User: What surface of the target does the antibody cover?

Advisor: It covers a patch of strands and neighbouring loops on an S-layer protein, the SbsC C-terminal domain-containing protein. All structures and outcomes here are computed predictions about that interface, not measurements.

User: These are the sequences.

Target: MTSLTVTSVAGSTSGSTAITVEPGLSSGNSYKYKTAANPTMPSTGQECKTGYTAWKGTDDIAATAGQKIVVAEVDANNKCVGAGMTAVTVKE

Starting antibody Fv: VH: QVQLVESGGGVVQPGRSLRLSCAASGFDFRRDIMHWVRQAPGKGLEWVAVIFGGNNLKYYADSVKGRFTISRDNSKNTLYLQMNSLRAEDTAVYYCARRPFGGYSSNYESYIWGQGTMVTVSS VL: DIQMTQSPSTLSASVGDRVTITCRASQSIRGNLAWYQQKPGKAPKLLIYKADILESGVPLRFSGSGSGTEFTLTISSLQPDDFATYYCQQLFRGYTFGQGTKVEIK

Predicted complex (target, then binder):
Amino acid sequence: MTSLTVTSVAGSTSGSTAITVEPGLSSGNSYKYKTAANPTMPSTGQECKTGYTAWKGTDDIAATAGQKIVVAEVDANNKCVGAGMTAVTVKE
Amino acid sequence: QVQLVESGGGVVQPGRSLRLSCAASGFDFRRDIMHWVRQAPGKGLEWVAVIFGGNNLKYYADSVKGRFTISRDNSKNTLYLQMNSLRAEDTAVYYCARRPFGGYSSNYESYIWGQGTMVTVSS
Amino acid sequence: DIQMTQSPSTLSASVGDRVTITCRASQSIRGNLAWYQQKPGKAPKLLIYKADILESGVPLRFSGSGSGTEFTLTISSLQPDDFATYYCQQLFRGYTFGQGTKVEIK
């Protein structure tokens, strides 16, 4: 599983965070994310459906101060091929 | 219009320190991934350091690790490179470079390079 | 520590020639590769990112291909403006450049 570098800065609107992810997406893959106080990192090949939200990689994400975000890169079958996590910074 | 302007280069003796600055304008500096890249005279490009939008994540090339520190001041839209214990092999033009945030760029976003600032380390 | 090896180091070509430059990674970088053009005294200019996506404003005669460890930059019909040095860069882990390929007029 690829280790994704995930970082967070305050988003453009109240209650949002802006997320940066490296390395970039492989062709045919997409991002999903989960926010929680203590989210669980997915395992390699885990299907990322329940509790995950699709994300194009550019939009600000709604979050609450004190949360963390897990970002998963998934293949066409929603199976995890990469993941990373960071504490979120939320715009007040 | 997106613009990056490096400054702070000069001639220094080995073992001394120098701080480079990169003034940014025309984009939301705080979100973007910023790099320093150098090029010794007549040689190829060498990546030096990266800093992500968040304050706590930085990476360095092995050749500068422990001697150089990348930092940013989002209130001034400025990227910095603190260069300590300079060596002759650090002689190069130093470029700052911007990457779009989100690990993803659109068809109309481009990587932006500054014009560079020259650092010469010699006795 | 991913090494990037370009070939050839220097290439002589005529206007109108098809030019191919290769870049090999010491381990898989998936599709996380960029190509740059640099002319003397100028900063590098991005041509291609994610191995095969053309940067906005770059002429259509430029194309990129490859994934994993083997990558190519192709200029379908070399123009006078294309005589320059070309670099690949991996952006998978670290940000290592290849050593460069100088394209010269024959």

How do they meet?

Advisor: I mark heavy-chain residues H: and light-chain residues L:, numbered sequentially along each chain; target residues have no prefix. The heavy chain lies across strand residues T5, T7, A18, T20 and E22, while the light chain meets the loop from P23 to S26. Each round is compared with the parent, the best design so far.

User: Would H:R30G+H:G103R+L:F92V be a gain or a loss for binding?

Advisor: A large predicted loss. In the parent, H:R30 hydrogen-bonds to the A10 and G11 backbone, L:F92 rests against T2 and P23, and H:G103 grazes V21, G24, L25 and Y31. The variant has no reliable pose, so lost contacts and crowding by the new arginine are only possible explanations.

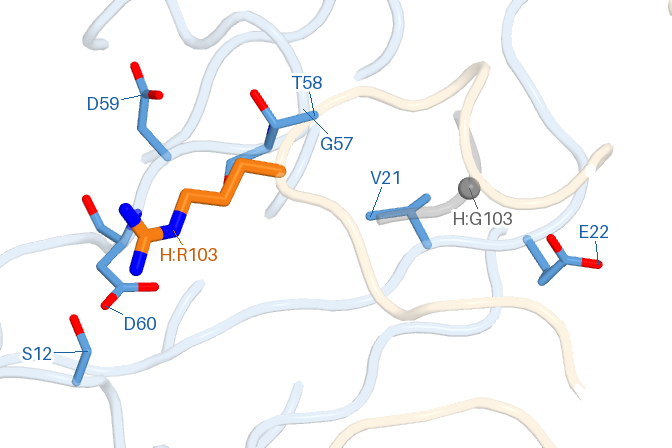
H:G103R laid onto the parent's pose near V21, E22 and G57 to D60, with the old residue gray, the new orange and the target's blue. Dashes in these pictures mark polar contacts in a single prediction; the discussion ignores those that don't recur across predictions.

User: Up, down or flat: how does H:S106G affect binding?

Advisor: Up, in the prediction, so it becomes the parent. Neither residue at this CDR-H3 position keeps contact with the target. Elsewhere, H:N55 gains a hydrogen bond to the S8 backbone, and H:Y104 a backbone-to-backbone bond with K56. Glycine's flexibility may let the loop settle differently.

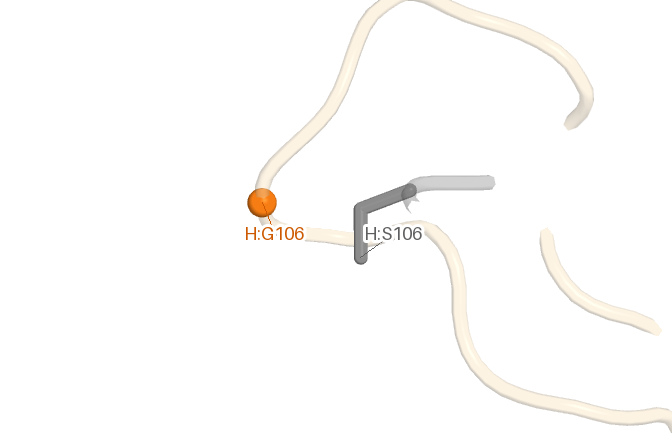
H:S106G, with the old binder laid onto the new pose and no target residue close enough to draw.

User: Is L:G31D+L:N32Q deleterious?

Advisor: No, it is predicted to be advantageous, and both mutations carry forward. In CDR-L1, glycine made no lasting contact, whereas L:D31 packs against S26 and hydrogen-bonds to it and to the S27 backbone. The longer L:Q32 keeps the bond to the G24 backbone and adds packing on P23 and G24. Polar side chains seem well suited to this loop's hydroxyls and exposed backbone.

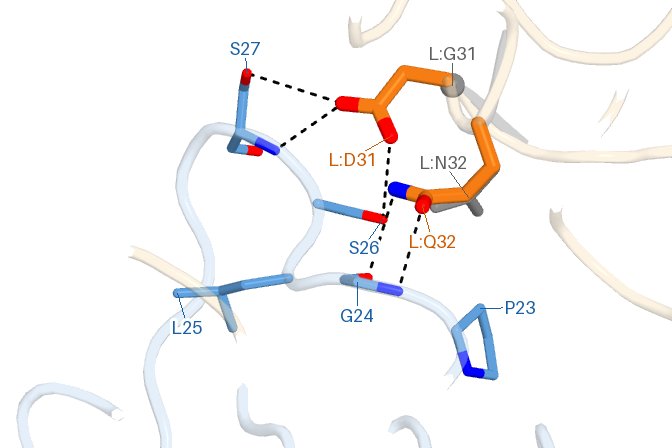
L:G31D and L:N32Q beside target residues P23 to S27.

User: What would you anticipate from H:R30S+H:N55E+L:Q32H?

Advisor: A steep decline in predicted binding. L:H32 keeps glutamine's contacts and adds a bond to S26. However, H:S30 loses the A10 backbone bond, and H:E55 loses asparagine's contacts with T7, S8 and T86. H:R31 also lets go of A18 and D60. These heavy-chain losses probably outweigh the new bond.

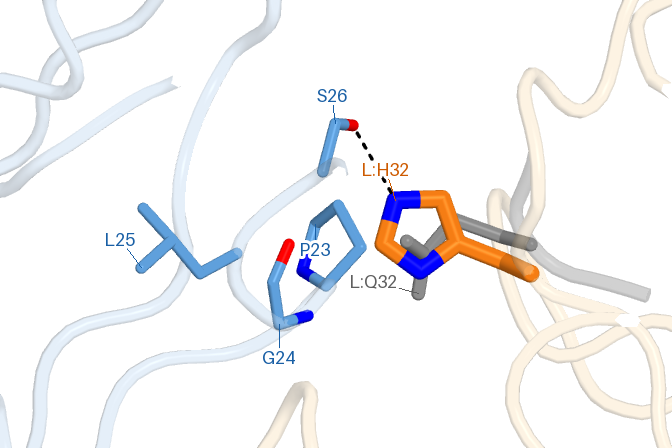
L:Q32H beside P23, G24, L25 and S26.

User: My claim is that H:F101L+H:G102N+L:Y95W binds better than the parent. Agree or disagree?

Advisor: Agree, it is modelled as better and becomes the parent. H:L101 gives up phenylalanine's packing on T20, and L:W95 loses tyrosine's bond to E22. But where glycine only brushed the target, H:N102 nestles against T20, V21, Y31 and G57. Its amide, both donor and acceptor, bonds to the I19, V21 and G57 backbone, while its own backbone bonds to L25 and Y31. H:R31 adds bonds to I19, T20 and T58. The asparagine looks important, though three mutations arrive together.

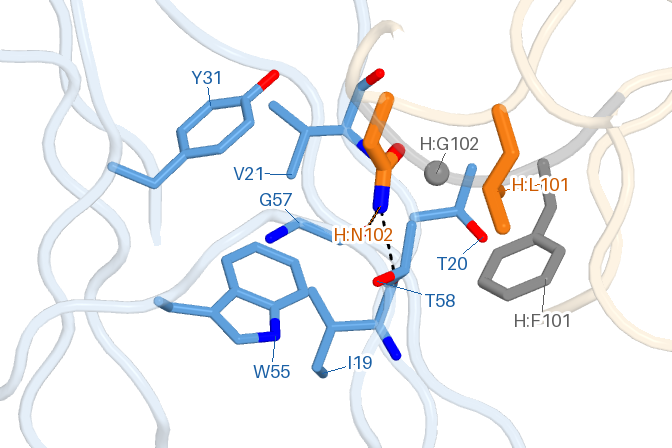
H:F101L and H:G102N among I19, T20, V21, Y31, G57 and T58.

User: Is H:F52P+H:N102T a gain or a loss?

Advisor: A predicted loss. The ring of H:F52 in CDR-H2 covers T5, T7 and E22, while proline hardly reaches T7. The branched H:T102 reproduces none of asparagine's hydrogen bonds, and H:N55 loses its contacts too. Either mutation could be responsible.

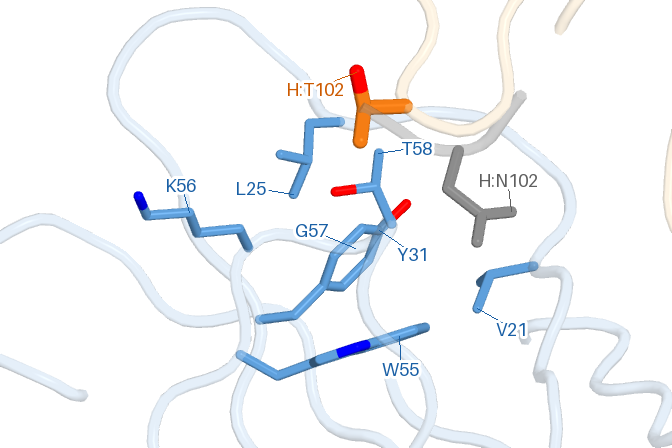
H:N102T near V21, L25, Y31 and W55 to T58.

User: Up, down or flat for H:G53P+H:N107G?

Advisor: Predicted binding goes up, and both are kept. H:G53 only skimmed V9, whereas proline packs on T20 and may stiffen CDR-H2. H:107 has no stable contact before or after. The gain comes despite H:N55 releasing T7, S8 and T86, which suggests those contacts are dispensable.

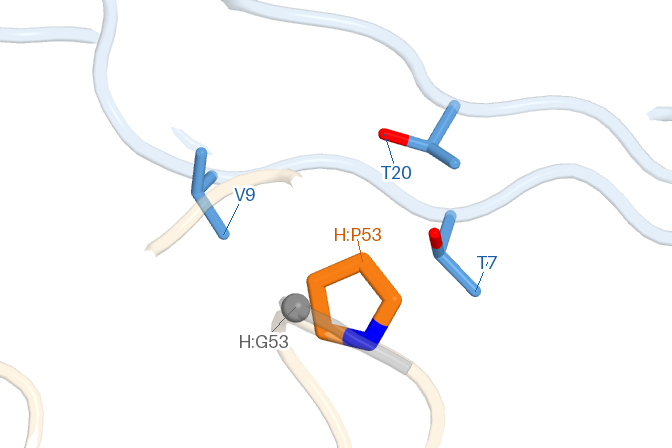
H:G53P beside T7, V9 and T20.

User: Does H:F52P+H:R99Q harm binding?

Advisor: Yes, it is computed to be deleterious. H:R99, which in this parent only grazes G24, becomes a glutamine that hydrogen-bonds to E22, and H:P53 and H:N56 pick up T7. But H:P52 again gives up the packing on T5, T7 and E22. That broad aromatic contact seems hard to replace, though neither round changes it alone.

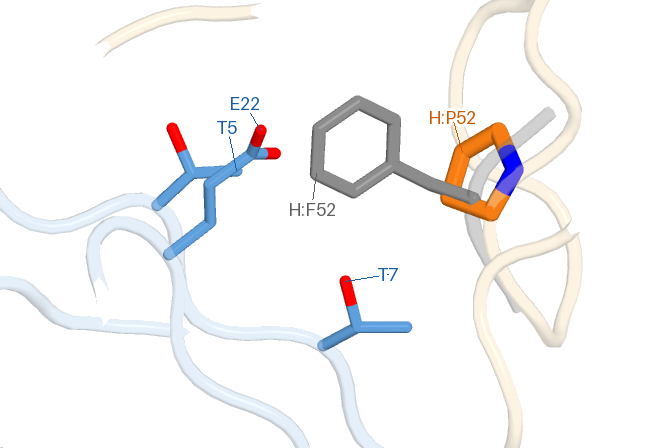
H:F52P beside T5, T7 and E22.

User: What would you expect from H:N102G alone?

Advisor: A predicted decline. Glycine holds no steady contact, so the packing on T20, V21 and Y31 disappears along with the hydrogen bonds. This single mutation shows that asparagine contributes in this parent.

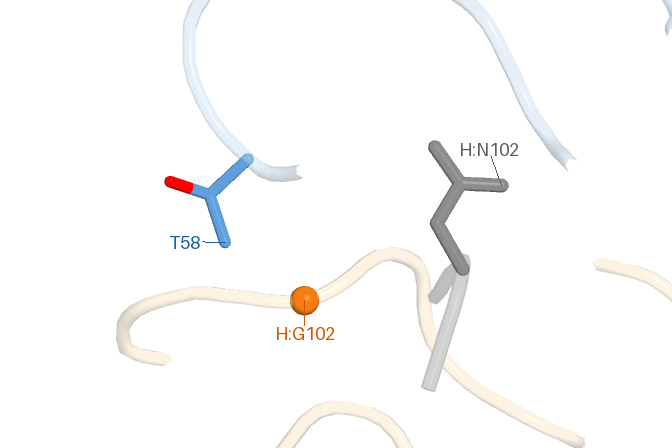
H:N102G near T58, with the old binder laid onto the new pose.

User: I claim H:R99K+L:D31F beats the parent. Do you agree?

Advisor: I disagree; predicted binding is far worse. H:K99 forms a salt bridge with E22, but L:F31 has no polar group to replace aspartate's bonds to S26 and S27. H:E109 also ends up near the like-charged E22, and H:N102 loses packing on V21 and Y31. The salt bridge apparently cannot offset all this.

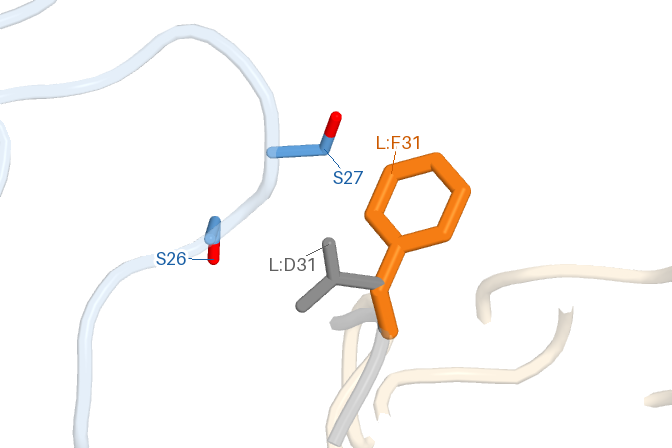
L:D31F beside S26 and S27.

User: Would H:K58T be a gain or a loss?

Advisor: Neither, according to the prediction, so the parent stays. Neither lysine nor threonine at this CDR-H2 position engages the target steadily.

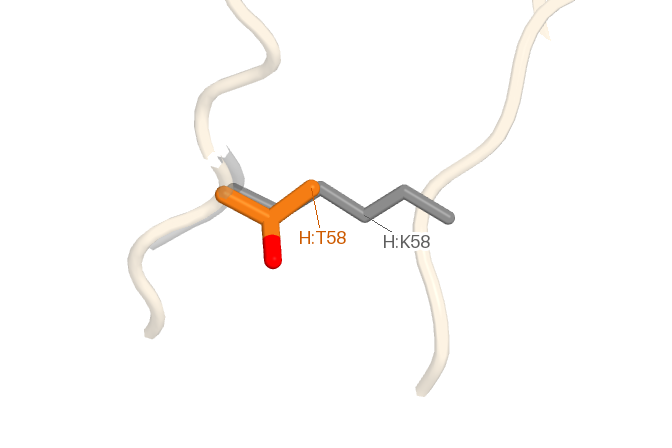
H:K58T, with no target residue close enough to draw.

User: Which way does H:R30P+L:D31L+L:K50Y move binding?

Advisor: Sharply down, as modelled. L:Y50 in CDR-L2 preserves lysine's bond to the L25 backbone and adds packing on G24. But H:P30 cannot donate the bond to A10, and L:L31 drops the bonds to S26 and S27. H:R31 loses its bonds to I19 and T58 as well. As with phenylalanine, a hydrophobic residue at L:31 seems a poor match for the serines.

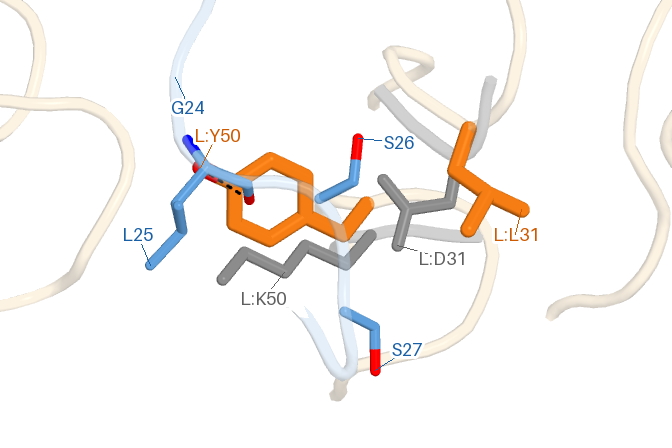
L:D31L and L:K50Y along G24, L25, S26 and S27.

User: Is H:G103T deleterious?

Advisor: Yes, the prediction is worse. Glycine lightly touches G24 and L25, while threonine bonds to the K56 backbone and packs on G57, and H:R99 gains a salt bridge to E22. The contacts do not explain the loss; perhaps the loop needs a backbone shape that glycine adopts more easily.

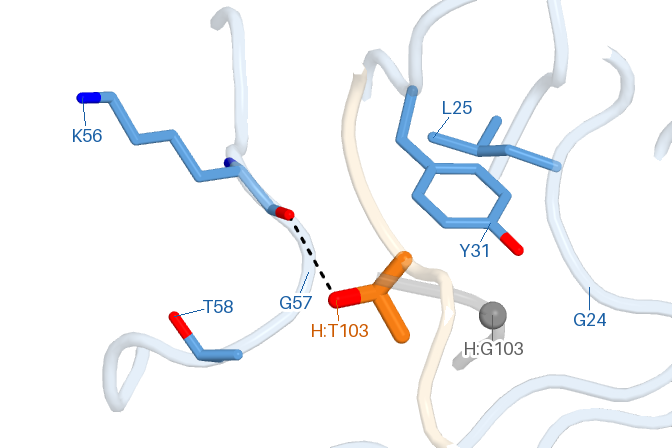
H:G103T among G24, L25, Y31, K56, G57 and T58.

User: What do you anticipate for H:N102T by itself?

Advisor: A decline in computed binding. Threonine just brushes G57 and T58, losing asparagine's bonds and packing. Polarity alone seems insufficient: the amide's reach and shape probably matter.

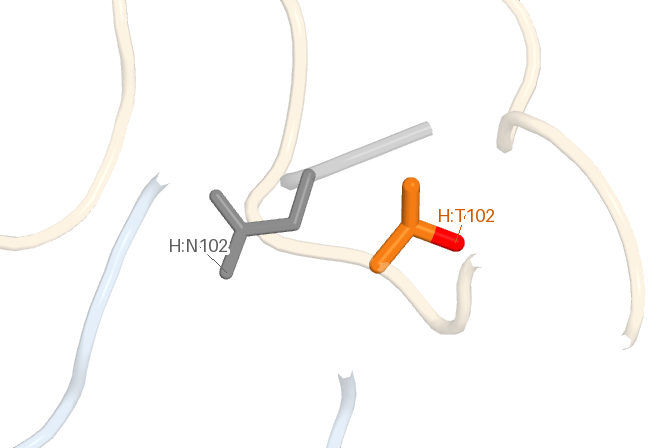
H:N102T, with the old binder laid onto the new pose and no target residue near enough to draw.

User: Suppose I say H:L101Y+L:Q32N is the better binder. Agree?

Advisor: No, it is predicted to bind worse. H:Y101 keeps leucine's packing on T58 and adds T20, but the shorter L:N32 loses glutamine's bond to the L25 backbone. H:R31 also loses bonds to I19 and T58, and H:N102 slips off V21. Shorter reach, or a bulky ring disturbing its neighbours, could explain it.

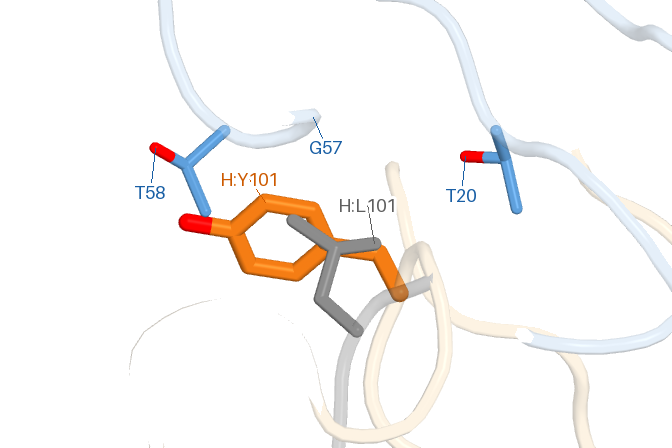
H:L101Y beside T20, G57 and T58.

User: Gain or loss for H:R31Q+L:D31E+L:R93K?

Advisor: A modelled loss. H:Q31 retains the A18 and T20 contacts, but lacks arginine's salt bridge to D60 and its bonds to the I19 and T58 backbone. L:E31 holds S26 but misses S27, and L:K93 loses a faint touch on S3 and E22. H:N102 sheds packing too. Even similar side chains seem unable to reproduce this bonding geometry.

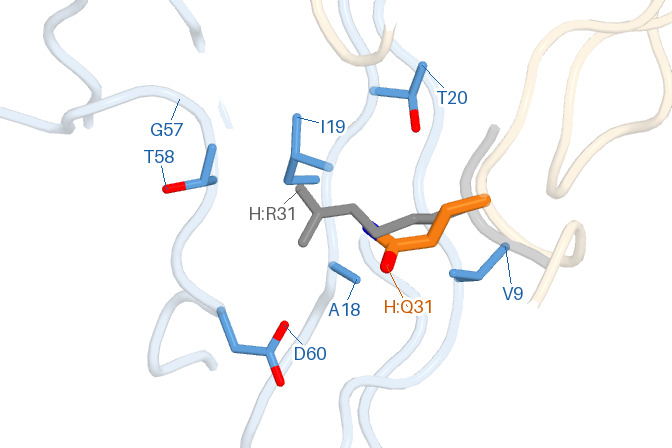
H:R31Q near A18, I19, T20, T58 and D60.

User: Is H:D32Y+H:N102G+H:S105E up, down or flat?

Advisor: Up, by the prediction, making it the new parent. H:G102 keeps only the backbone bond with L25, and neither H:32 nor H:105 holds the target before or after. H:R99 packs on E22 and forms a salt bridge with it, and L:R30 bonds to the G24 backbone, while H:R31 loses D60. Since H:N102G alone was unfavourable, one or both companion mutations presumably compensate, perhaps by shaping the loops. The contacts leave this unsettled, as the E22 bridge also appears in losing variants.

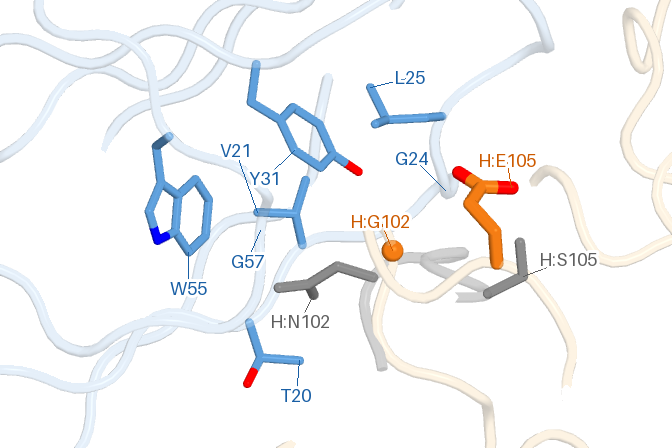
H:N102G and H:S105E near T20, V21, G24, L25, Y31 and G57.

User: Is L:R30S+L:Q32A+L:F92L deleterious?

Advisor: Yes, severely so in the prediction. L:S30 loses arginine's salt bridge to E73 and its bonds to G24 and S26. L:A32 cannot bond to the G24 and L25 backbone, and L:L92 keeps P23 but loses T2. Despite new contacts with D60, T7 and E22 elsewhere, these smaller side chains probably loosen the light chain's hold on the loop.

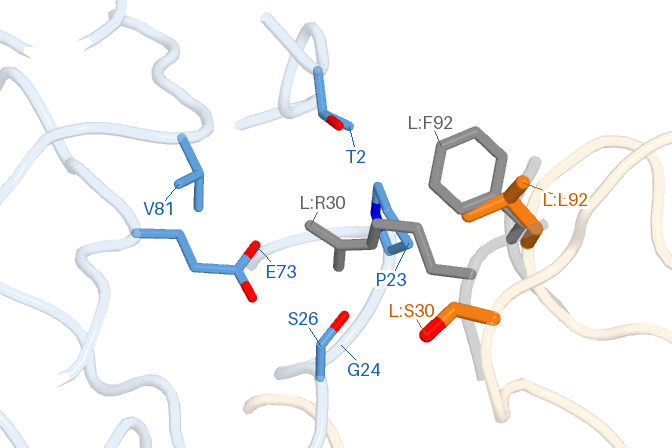
L:R30S and L:F92L near T2, P23, G24, S26 and E73.

User: Which design comes out best overall?

Advisor: The parent made by H:D32Y+H:N102G+H:S105E. It has a confidently modelled interface and is predicted to bind far better than the start. It carries H:D32Y+H:G53P+H:F101L+H:S105E+H:S106G+H:N107G and L:G31D+L:N32Q+L:Y95W, with H:102 back at glycine.

Final sequence: VH: QVQLVESGGGVVQPGRSLRLSCAASGFDFRRYIMHWVRQAPGKGLEWVAVIFPGNNLKYYADSVKGRFTISRDNSKNTLYLQMNSLRAEDTAVYYCARRPLGGYEGGYESYIWGQGTMVTVSS VL: DIQMTQSPSTLSASVGDRVTITCRASQSIRDQLAWYQQKPGKAPKLLIYKADILESGVPLRFSGSGSGTEFTLTISSLQPDDFATYYCQQLFRGWTFGQGTKVEIK

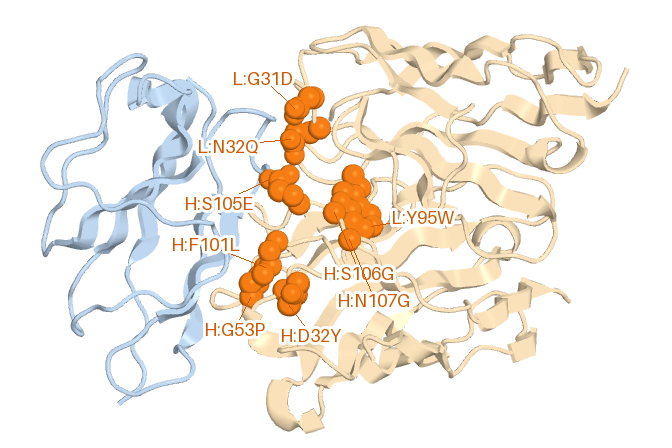
The whole final complex, with the target pale blue, the binder pale orange and side chains that differ from the start as orange spheres.

User: So what does this target want from a binder?

Advisor: Along G24 to S27, the predictions favor hydrogen-bonding side chains of the right length: L:D31 for the serines, L:Q32 for the backbone, and L:R30, which also pairs with E73. On the strands, they favor an aromatic H:F52 over T5, T7 and E22, compact packing on T20 from H:I33 and H:P53, and a positive H:R99 by E22. Arginines at H:30 and H:31 reach target backbone, and L:F92 covers T2 and P23. Most of these preferences are inferred from combined mutations.

In CDR-H3, single mutations favor glycine at H:103 and H:106. At H:102, asparagine beats threonine or glycine, although glycine works alongside H:Y32 and H:E105. The predictions argue against hydrophobic residues at L:31, proline at H:52, shortening the interface arginines, and adding a contact at the expense of established hydrogen bonds.